# A helical minibinder against a DUF3572 family protein

The starting design is an 83-residue minibinder that lays two helices against a largely helical surface of its target, a DUF3572 family protein from Devosiaceae, or possibly one domain of it.

Target sequence: MRRPMRVKLSLMCERNETLVLADAGIDYLASDPGELSLFLGATGYDVQGFRDALGSEELARAVLDYFASNEPVLLAMCANRGISVARFMGCWHANNRTM

Starting binder: NSKRKGRKKIRLNAAGTRTLKALLEVLVEYHVEKAKRTGMSKAGLRRKLESVLEDFRDLYGGTPAVEKVFREIQALIDRKIAQ

Predicted structure:
Amino acid sequence: MRRPMRVKLSLMCERNETLVLADAGIDYLASDPGELSLFLGATGYDVQGFRDALGSEELARAVLDYFASNEPVLLAMCANRGISVARFMGCWHANNRTM
Amino acid sequence: NSKRKGRKKIRLNAAGTRTLKALLEVLVEYHVEKAKRTGMSKAGLRRKLESVLEDFRDLYGGTPAVEKVFREIQALIDRKIAQ
């Protein structure tokens, strides 16, 4: 059972935090061709779909889901971008409680 | 110590080569737009794009078709920096 109050607070905080964390994740992927190729394969985006999705909240959530389900890549990205794993996973958990 | 940056390259067929070119074009666009938004210098942008291109060459390079793609993307980078 999902709680409505957490959904509202999550959407407000999550929107800014999701976009901030997703931007860091996308920048990491866009700076590492091997990791980007793995991301596209895992998520099913083709190249045009990825291009068209840049800047969208849908892509932002897909990026967070990808890192949350791929611990070695998450650890590497967080170390590269100076992001705590707890911060990232907290945002991901908040997003997934609305589902 | 065996790492993914070893000497093995990934071979691409013709369709994979076309996909590689399209992806590199998207990445050039992405980094150019990010540089505008964040105020990155043209020198910094060039270093970033050429580093990305070098990493792609390490993974996929070695065939005439793919090397042609890398030459085409380098020309695109040069044009974008000149803009």

On binder helix 1, Leu23, Val26, Leu27, Tyr30 and His31 cover a nonpolar stretch formed by the target's Ile26, Ala30, Leu36, Leu40, Val47, Phe50 and Leu54. At its edges, binder Glu29 pairs with target Arg51, and binder Lys34 with target Asp23 and Asp27. On helix 2, Lys48 and Val52 meet the target's Ser31, while Asp55, Phe56 and Leu59 gather around its Pro33.

All structures and effects on binding described here come from a predictive model, not from experiments. Each variant is compared with the parent sequence, meaning the best design up to that point, and substitutions always refer to the binder.

## The nonpolar face of helix 1

Problem: What does Leu23Thr, in helix 1, do to binding?

Solution: Predicted affinity is much lower, and the parent sequence stays. Leu23 nestles among the target's Leu36, Leu40 and Val47. The model cannot place the variant reliably, so its contacts are unknown, but a shorter, more polar threonine probably leaves this greasy site underfilled.

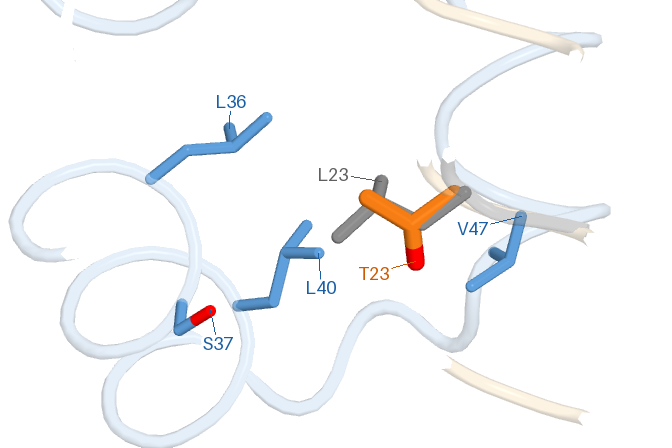
Leu23Thr, laid onto the parent's pose near target Leu36, Leu40 and Val47, with the old side chain gray, the new one orange and target residues blue. Throughout, dashed lines are the polar contacts of just the one model drawn; only those that persist from model to model count as bonds in the text.

Problem: How does the pair Leu27Val/Tyr30Phe fare?

Solution: It is expected to enhance affinity, and the variant becomes the parent sequence. Val27 keeps leucine's contact with target Ala30 but no longer reaches Leu36. Phe30 still lies against target Ile26 and Ala30, exchanging Leu54 for Asp27, and binder Lys34 settles against target Asp23. Shedding a hydroxyl may suit this partly nonpolar surface, but neither substitution can be credited alone.

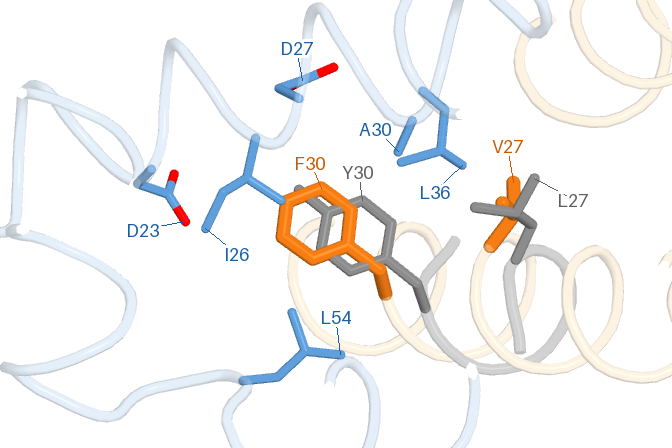
Leu27Val/Tyr30Phe with target Ile26, Asp27, Ala30, Leu36 and Leu54.

Problem: What follows from His31Phe, one position along?

Solution: Predicted affinity is higher, and this variant is carried forward as the parent sequence. His31 touched target Ala30 and hydrogen-bonded to its backbone. Phe31 gives up that bond and rests against both Ala30 and Asp27, while close contacts between binder Phe30 and target Ala30, and between binder Lys34 and target Asp27, loosen. A nonpolar ring covering this surface seems worth more than the hydrogen bond.

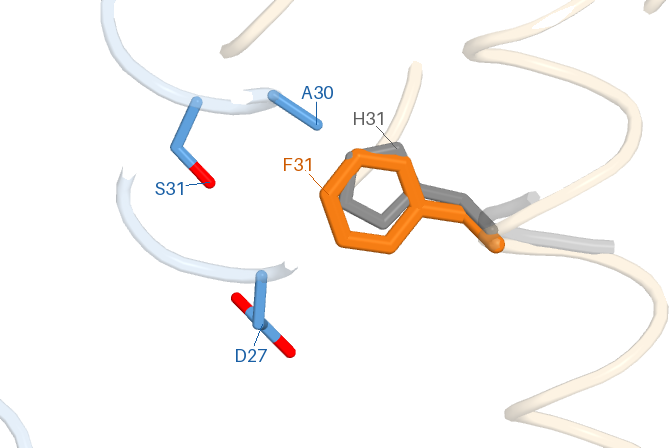
His31Phe beside target Asp27, Ala30 and Ser31.

## Helix 2 and the target's Pro33

Problem: Does Asp55Asn/Phe56Tyr, in helix 2, shift the prediction?

Solution: Predicted affinity is about the same, so the parent sequence is retained. Asn55 trades contact with target Pro33 for a hydrogen bond to the backbone of Ser31. Tyr56 stays against Pro33 and bonds to the backbone of Ala30. In helix 1, Phe30 gains target Asp23 and Leu54, while Leu23 loses Leu40. The new bonds may only repay the cost of stripping water from their polar groups.

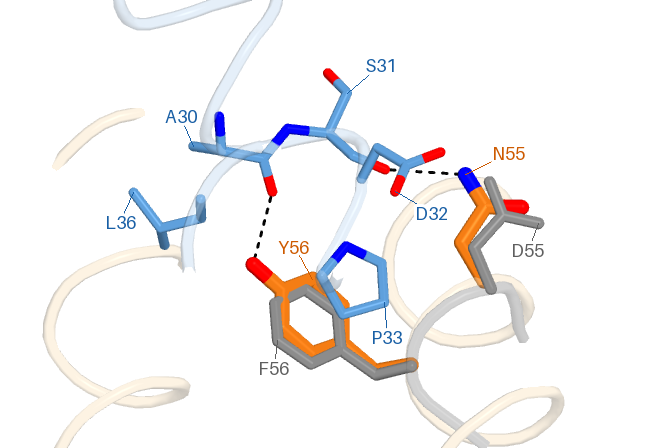
Asp55Asn/Phe56Tyr around target Ala30, Ser31 and Pro33.

Problem: What about Arg37Lys/Leu59Met, with a substitution in each helix?

Solution: The pair leaves predicted affinity essentially unchanged and is not adopted. In the parent sequence, Arg37 forms a salt bridge with target Asp23, whereas Lys37 finds no lasting partner. Met59 preserves leucine's contact with target Pro33 and extends to Gly34. Methionine appears to be an adequate nonpolar stand-in, although opposing effects could be cancelling.

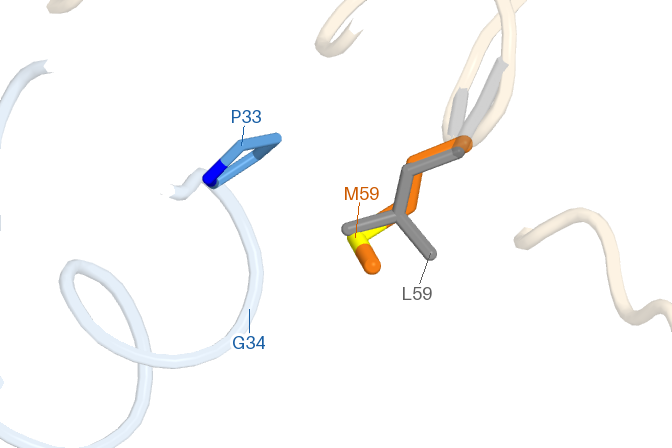
Leu59Met next to target Pro33 and Gly34.

Problem: How does the binder respond to Phe30Leu/Leu59Gln?

Solution: These substitutions are expected to reduce affinity sharply and are dropped. Leu30 touches target Leu54 instead of Ile26 and Asp27, Gln59 only grazes Pro33 and Gly34, and binder Leu23 slips away from target Leu40. Losing the flat ring at 30 and making 59 polar could each weaken the fit, and their shares cannot be separated.

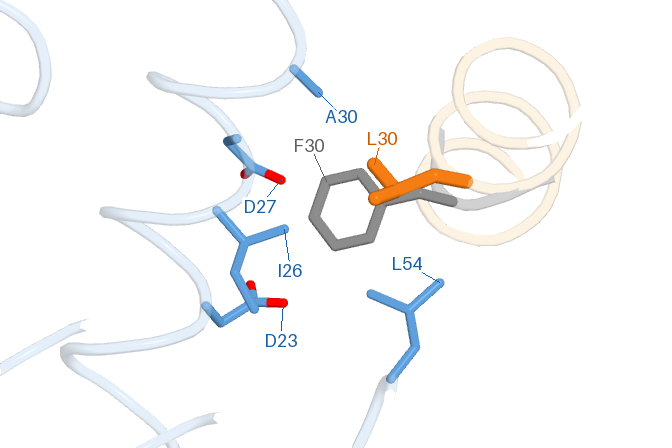
Phe30Leu among target Ile26, Asp27 and Leu54.

## The center and edges of helix 1

Problem: What happens when Val27Leu restores the original residue?

Solution: Predicted affinity holds roughly level, and Val27 remains. Leucine keeps target Ala30 and regains Leu36. Binder Leu23 adds target Phe50, and Phe30 adds Asp23 and Leu54, while Val52 loses Ser31. Either aliphatic residue seems to serve at 27, so a longer reach does not necessarily make a better design.

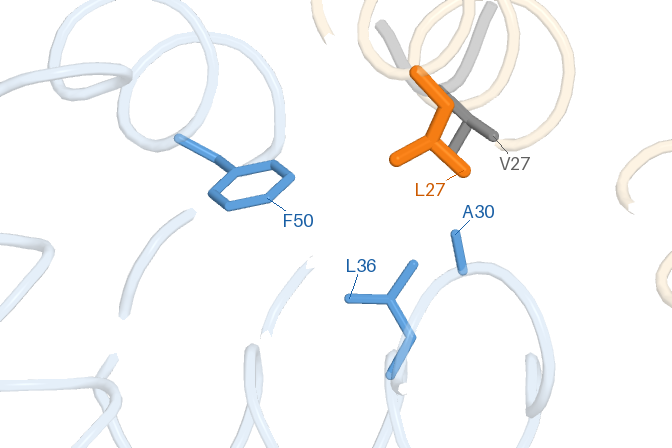
Val27Leu with target Ala30, Leu36 and Phe50.

Problem: Where does Ala22Gln/Phe30Tyr leave the design?

Solution: There is no clear change in predicted affinity, and the parent sequence stands. Position 22 only brushes target Val47 with either residue. Tyr30 keeps target Ile26 and Asp27, adds Ala30, and hydrogen-bonds to Asp23 and to the backbone of Asp23 and Asp27; binder Lys34 eases away from Asp23. With Phe31 present, either ring appears acceptable at 30. Since this reversal and the one at 27 are both tolerated, the source of the earlier gain from Leu27Val/Tyr30Phe stays unresolved.

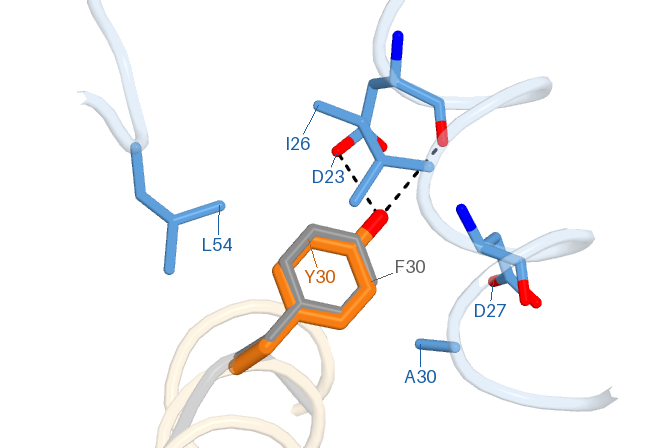
Phe30Tyr facing target Asp23, Ile26, Asp27 and Ala30.

Problem: What is the effect of Val27Glu/Arg37Lys?

Solution: Predicted affinity is far lower, and the variant is set aside. No dependable binding arrangement emerges. In the parent sequence, Val27 touches target Ala30 and Arg37 pairs with target Asp23. Because Lys37 was tolerated alongside Met59, the likelier cause is Glu27, which would bury a charge on a nonpolar surface.

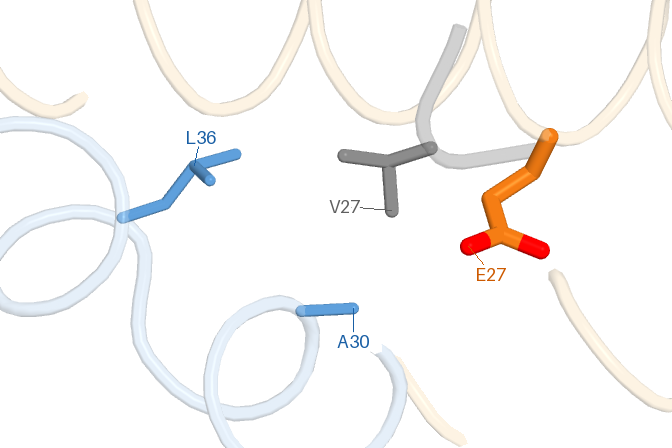
Val27Glu near target Ala30 and Leu36.

Problem: How do Glu29Gln/Arg37Ala, both in helix 1, affect binding?

Solution: Predicted affinity hardly moves, and the parent sequence is kept. The salt bridges from binder Glu29 to target Arg51 and from binder Arg37 to target Asp23 both disappear, and neither replacement holds a steady contact. Ion pairs at the rim compete with water, which may explain why these seem dispensable.

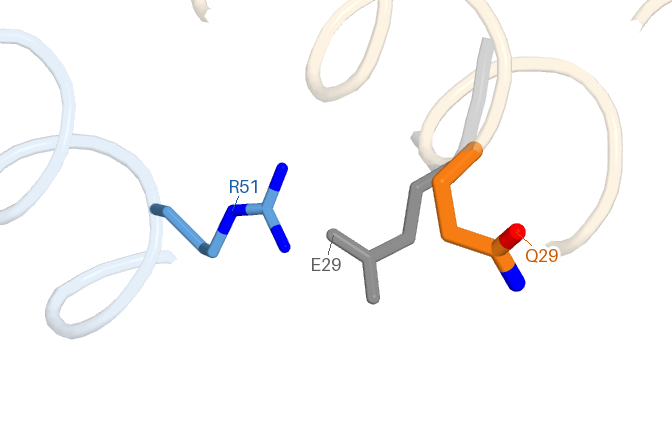
Glu29Gln opposite target Arg51.

Problem: What does Leu23Tyr bring?

Solution: It is expected to reduce affinity greatly, so Leu23 stays. Tyrosine still touches target Leu36 and Leu40, but meets Ser37 in place of Val47. A long, rigid ring apparently cannot settle where leucine does. Taken with the threonine result, this suggests a site selective for both shape and nonpolar character.

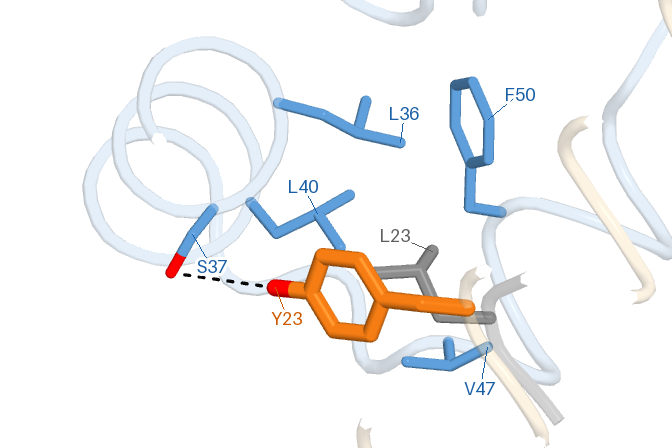
Leu23Tyr among target Leu36, Ser37, Leu40 and Val47.

## Where the two helices flank the target

Problem: How does Phe31Asp/Phe56Arg, spanning both helices, turn out?

Solution: Predicted affinity is drastically lower, and neither substitution is kept. The model finds no trustworthy placement for this binder. Charges replace the rings that covered target Asp27 and Ala30 from position 31 and Pro33 from position 56. Asp31 might also repel target Asp27, though either substitution could be responsible.

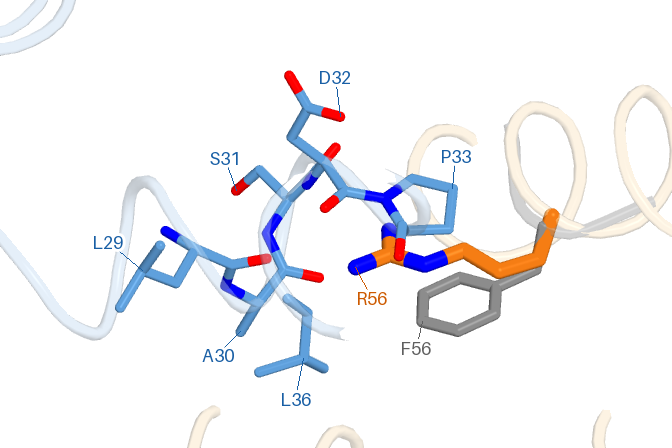
Phe56Arg, laid onto the parent's pose, near target Ala30, Ser31, Pro33 and Leu36.

Problem: And what of Phe31Tyr, which adds a hydroxyl to the ring?

Solution: Predicted affinity is lower, so Phe31 is retained. Tyr31 keeps target Asp27 and Ala30 and hydrogen-bonds to the side chain and backbone of Asp27, while binder Phe30 gains target Asp23. However, binder Lys48 loses its bond to target Ser31, and Leu23 parts from Leu40. Like histidine, tyrosine makes hydrogen bonds here yet trails phenylalanine, suggesting that the site prefers a wholly nonpolar ring.

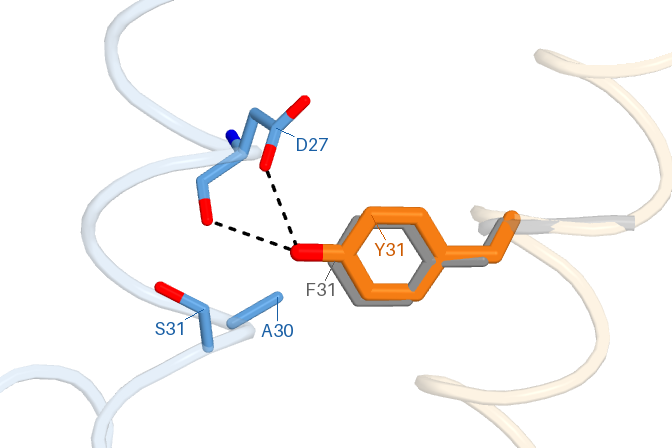
Phe31Tyr beside target Asp27, Ala30 and Ser31.

Problem: What comes of Arg37Lys/Leu59Pro?

Solution: A large drop in affinity is predicted, and the parent sequence stays. Lys37 again lacks the salt bridge to target Asp23, and Pro59 loses leucine's hold on target Pro33. This variant differs from the neutral Arg37Lys/Leu59Met only at 59, which implicates proline. It offers little reach and, lacking a backbone amide hydrogen, may distort helix 2.

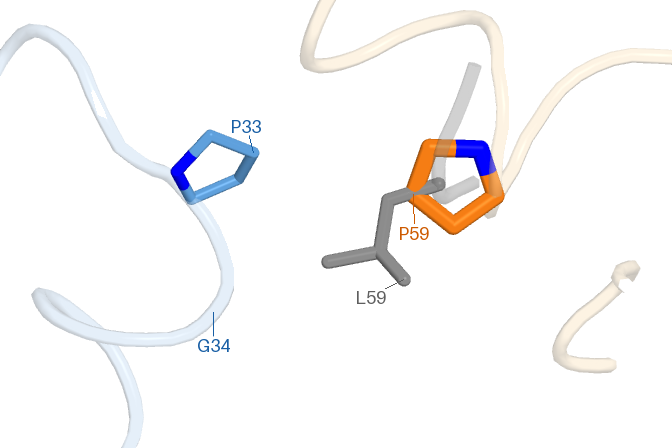
Leu59Pro near target Pro33 and Gly34.

Problem: What does Val26Trp do in helix 1?

Solution: The substitution is expected to reduce affinity severely and is not taken up. Trp26 keeps valine's partners, target Phe50 and Arg51, and adds Ile26, Ala30 and Leu54. The surrounding interface rearranges: binder Val27 loses target Ala30, Phe31 loses Asp27, and Lys34 shifts from Asp23 toward Asp27. Binder Phe30 gains target Ala30, and Tyr60 bonds to Ser37. Despite the added contacts, the bulky ring probably pushes its neighbors out of a better fit.

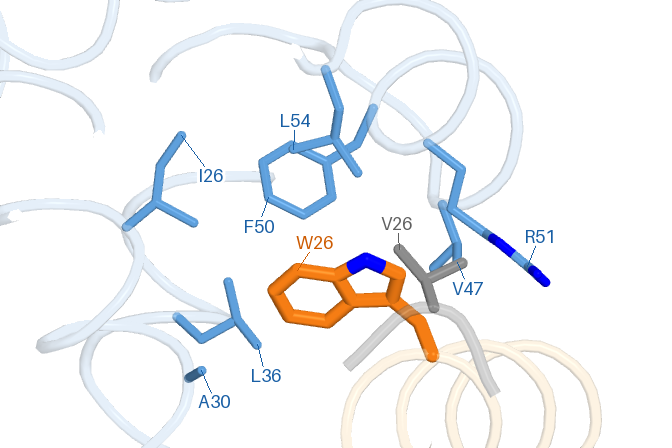
Val26Trp with target Ile26, Ala30, Phe50, Arg51 and Leu54.

Problem: How does Leu59Lys compare with the parent sequence?

Solution: Its predicted affinity is lower, and Leu59 remains. Lysine still touches target Pro33, presumably through its hydrocarbon stem, but binder Asp55 loses Pro33 and Leu23 loses target Leu40. Together with the methionine, glutamine and proline variants, this points to a preference for a nonpolar, helix-compatible residue at 59.

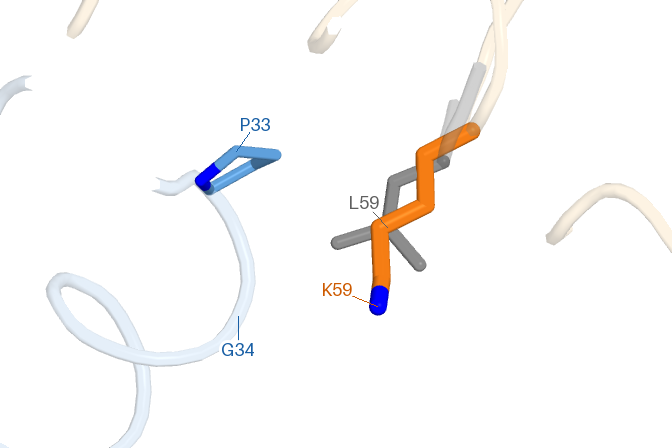
Leu59Lys next to target Pro33 and Gly34.

## Helix 1 and the N-terminal loop

Problem: What is the result of Ala22Ile/Phe30Ala?

Solution: Predicted affinity is much lower, and the pair is discarded. The model gives no reliable complex. Ala22 only skims target Val47 in the parent sequence, whereas Phe30 covers Ile26 and Asp27. Removing the ring is the more plausible cause, consistent with the Leu30 variant, but a contribution from Ile22 cannot be excluded.

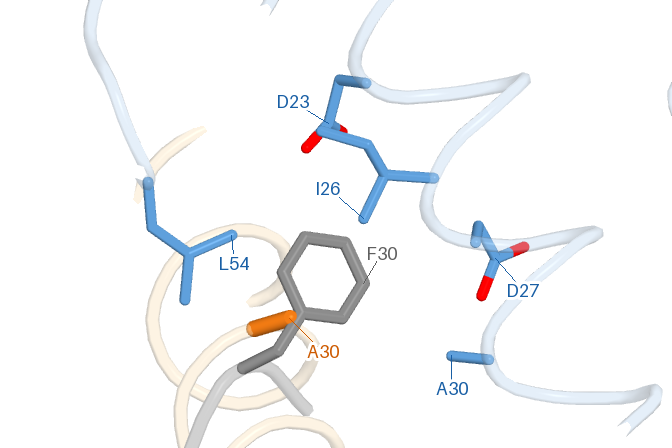
Phe30Ala near target Ile26, Asp27 and Ala30.

Problem: Does Lys3Arg, in the N-terminal loop, alter binding?

Solution: Predicted affinity is effectively the same, and the parent sequence stands. Neither residue makes a persistent contact with the target. Exchanging one positive side chain for another away from the interface presumably changes little that the target can sense.

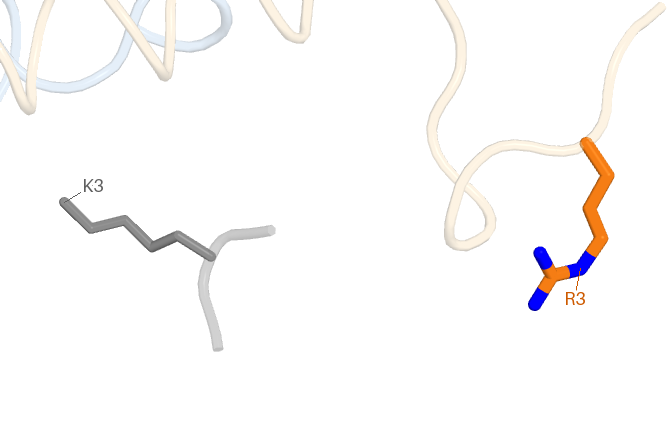
Lys3Arg, with the old binder laid onto the new pose and no target residue close enough to draw.

Problem: What does Ala22Gln do on its own?

Solution: It is expected to leave affinity about where it was, so Ala22 stays. Like alanine, glutamine makes only glancing contact with target Val47, suggesting room for a polar side chain at this edge. The result also makes it less likely that Gln22 masked an effect of Tyr30 when they appeared together.

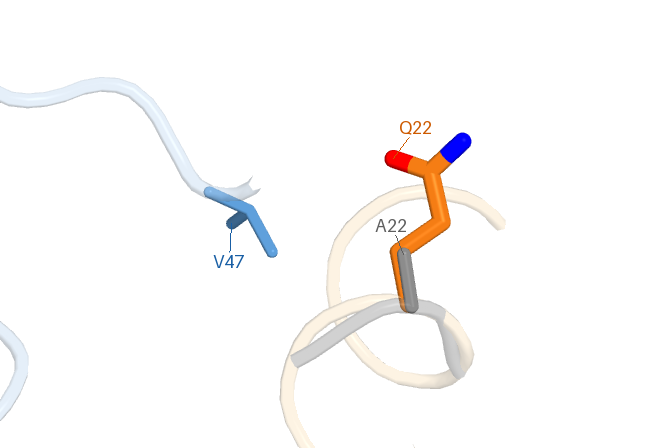
Ala22Gln near target Val47.

## What the target wants from a binder

The best design carries Leu27Val/Tyr30Phe/His31Phe. Its predicted affinity is much higher than that of the starting design, and its interface is modelled with confidence.

Final binder: NSKRKGRKKIRLNAAGTRTLKALLEVVVEFFVEKAKRTGMSKAGLRRKLESVLEDFRDLYGGTPAVEKVFREIQALIDRKIAQ

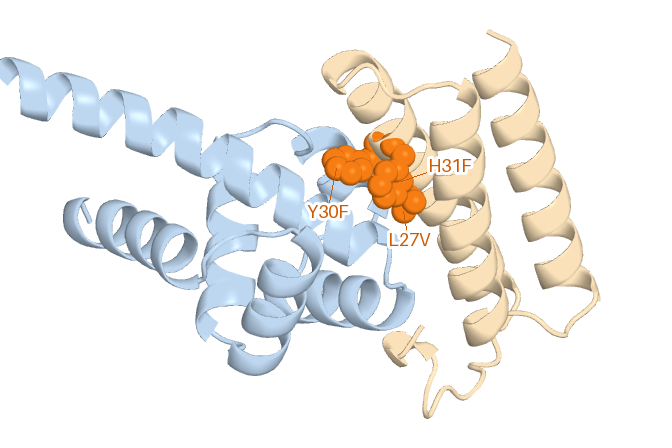
The final complex, with the target pale blue, the binder pale orange and the side chains that differ from the start as orange spheres.

The predictions favor a closely fitted nonpolar face on binder helix 1. Position 23 does best with leucine against target Leu36, Leu40 and Val47, and position 26 with compact valine against Phe50 and Arg51. Valine or leucine serves at 27, over target Ala30. Position 30 appears to need an aromatic ring against target Ile26 and Asp27, and position 31 prefers phenylalanine against Asp27 and Ala30.

On helix 2, the predictions favor nonpolar cover for target Pro33, with phenylalanine or tyrosine at 56 and leucine or methionine at 59, though these alternatives appear only in paired substitutions. Binder Lys34 and Lys48 form salt bridges with the target's acidic edge, but neither is varied, so their importance is unknown. The salt bridges from binder positions 29 and 37 seem optional, and positions 3 and 22 tolerate Arg and Gln, respectively.

The models disfavor threonine or tyrosine at 23, tryptophan at 26, a polar ring at 31, and lysine or proline at 59. Paired substitutions also argue against removing the ring at 30, making 59 polar, or placing charges at 27, 31 and 56. Added hydrogen bonds and broader contact do not by themselves raise predicted affinity here; the favored design has nonpolar side chains sized to the surface they cover.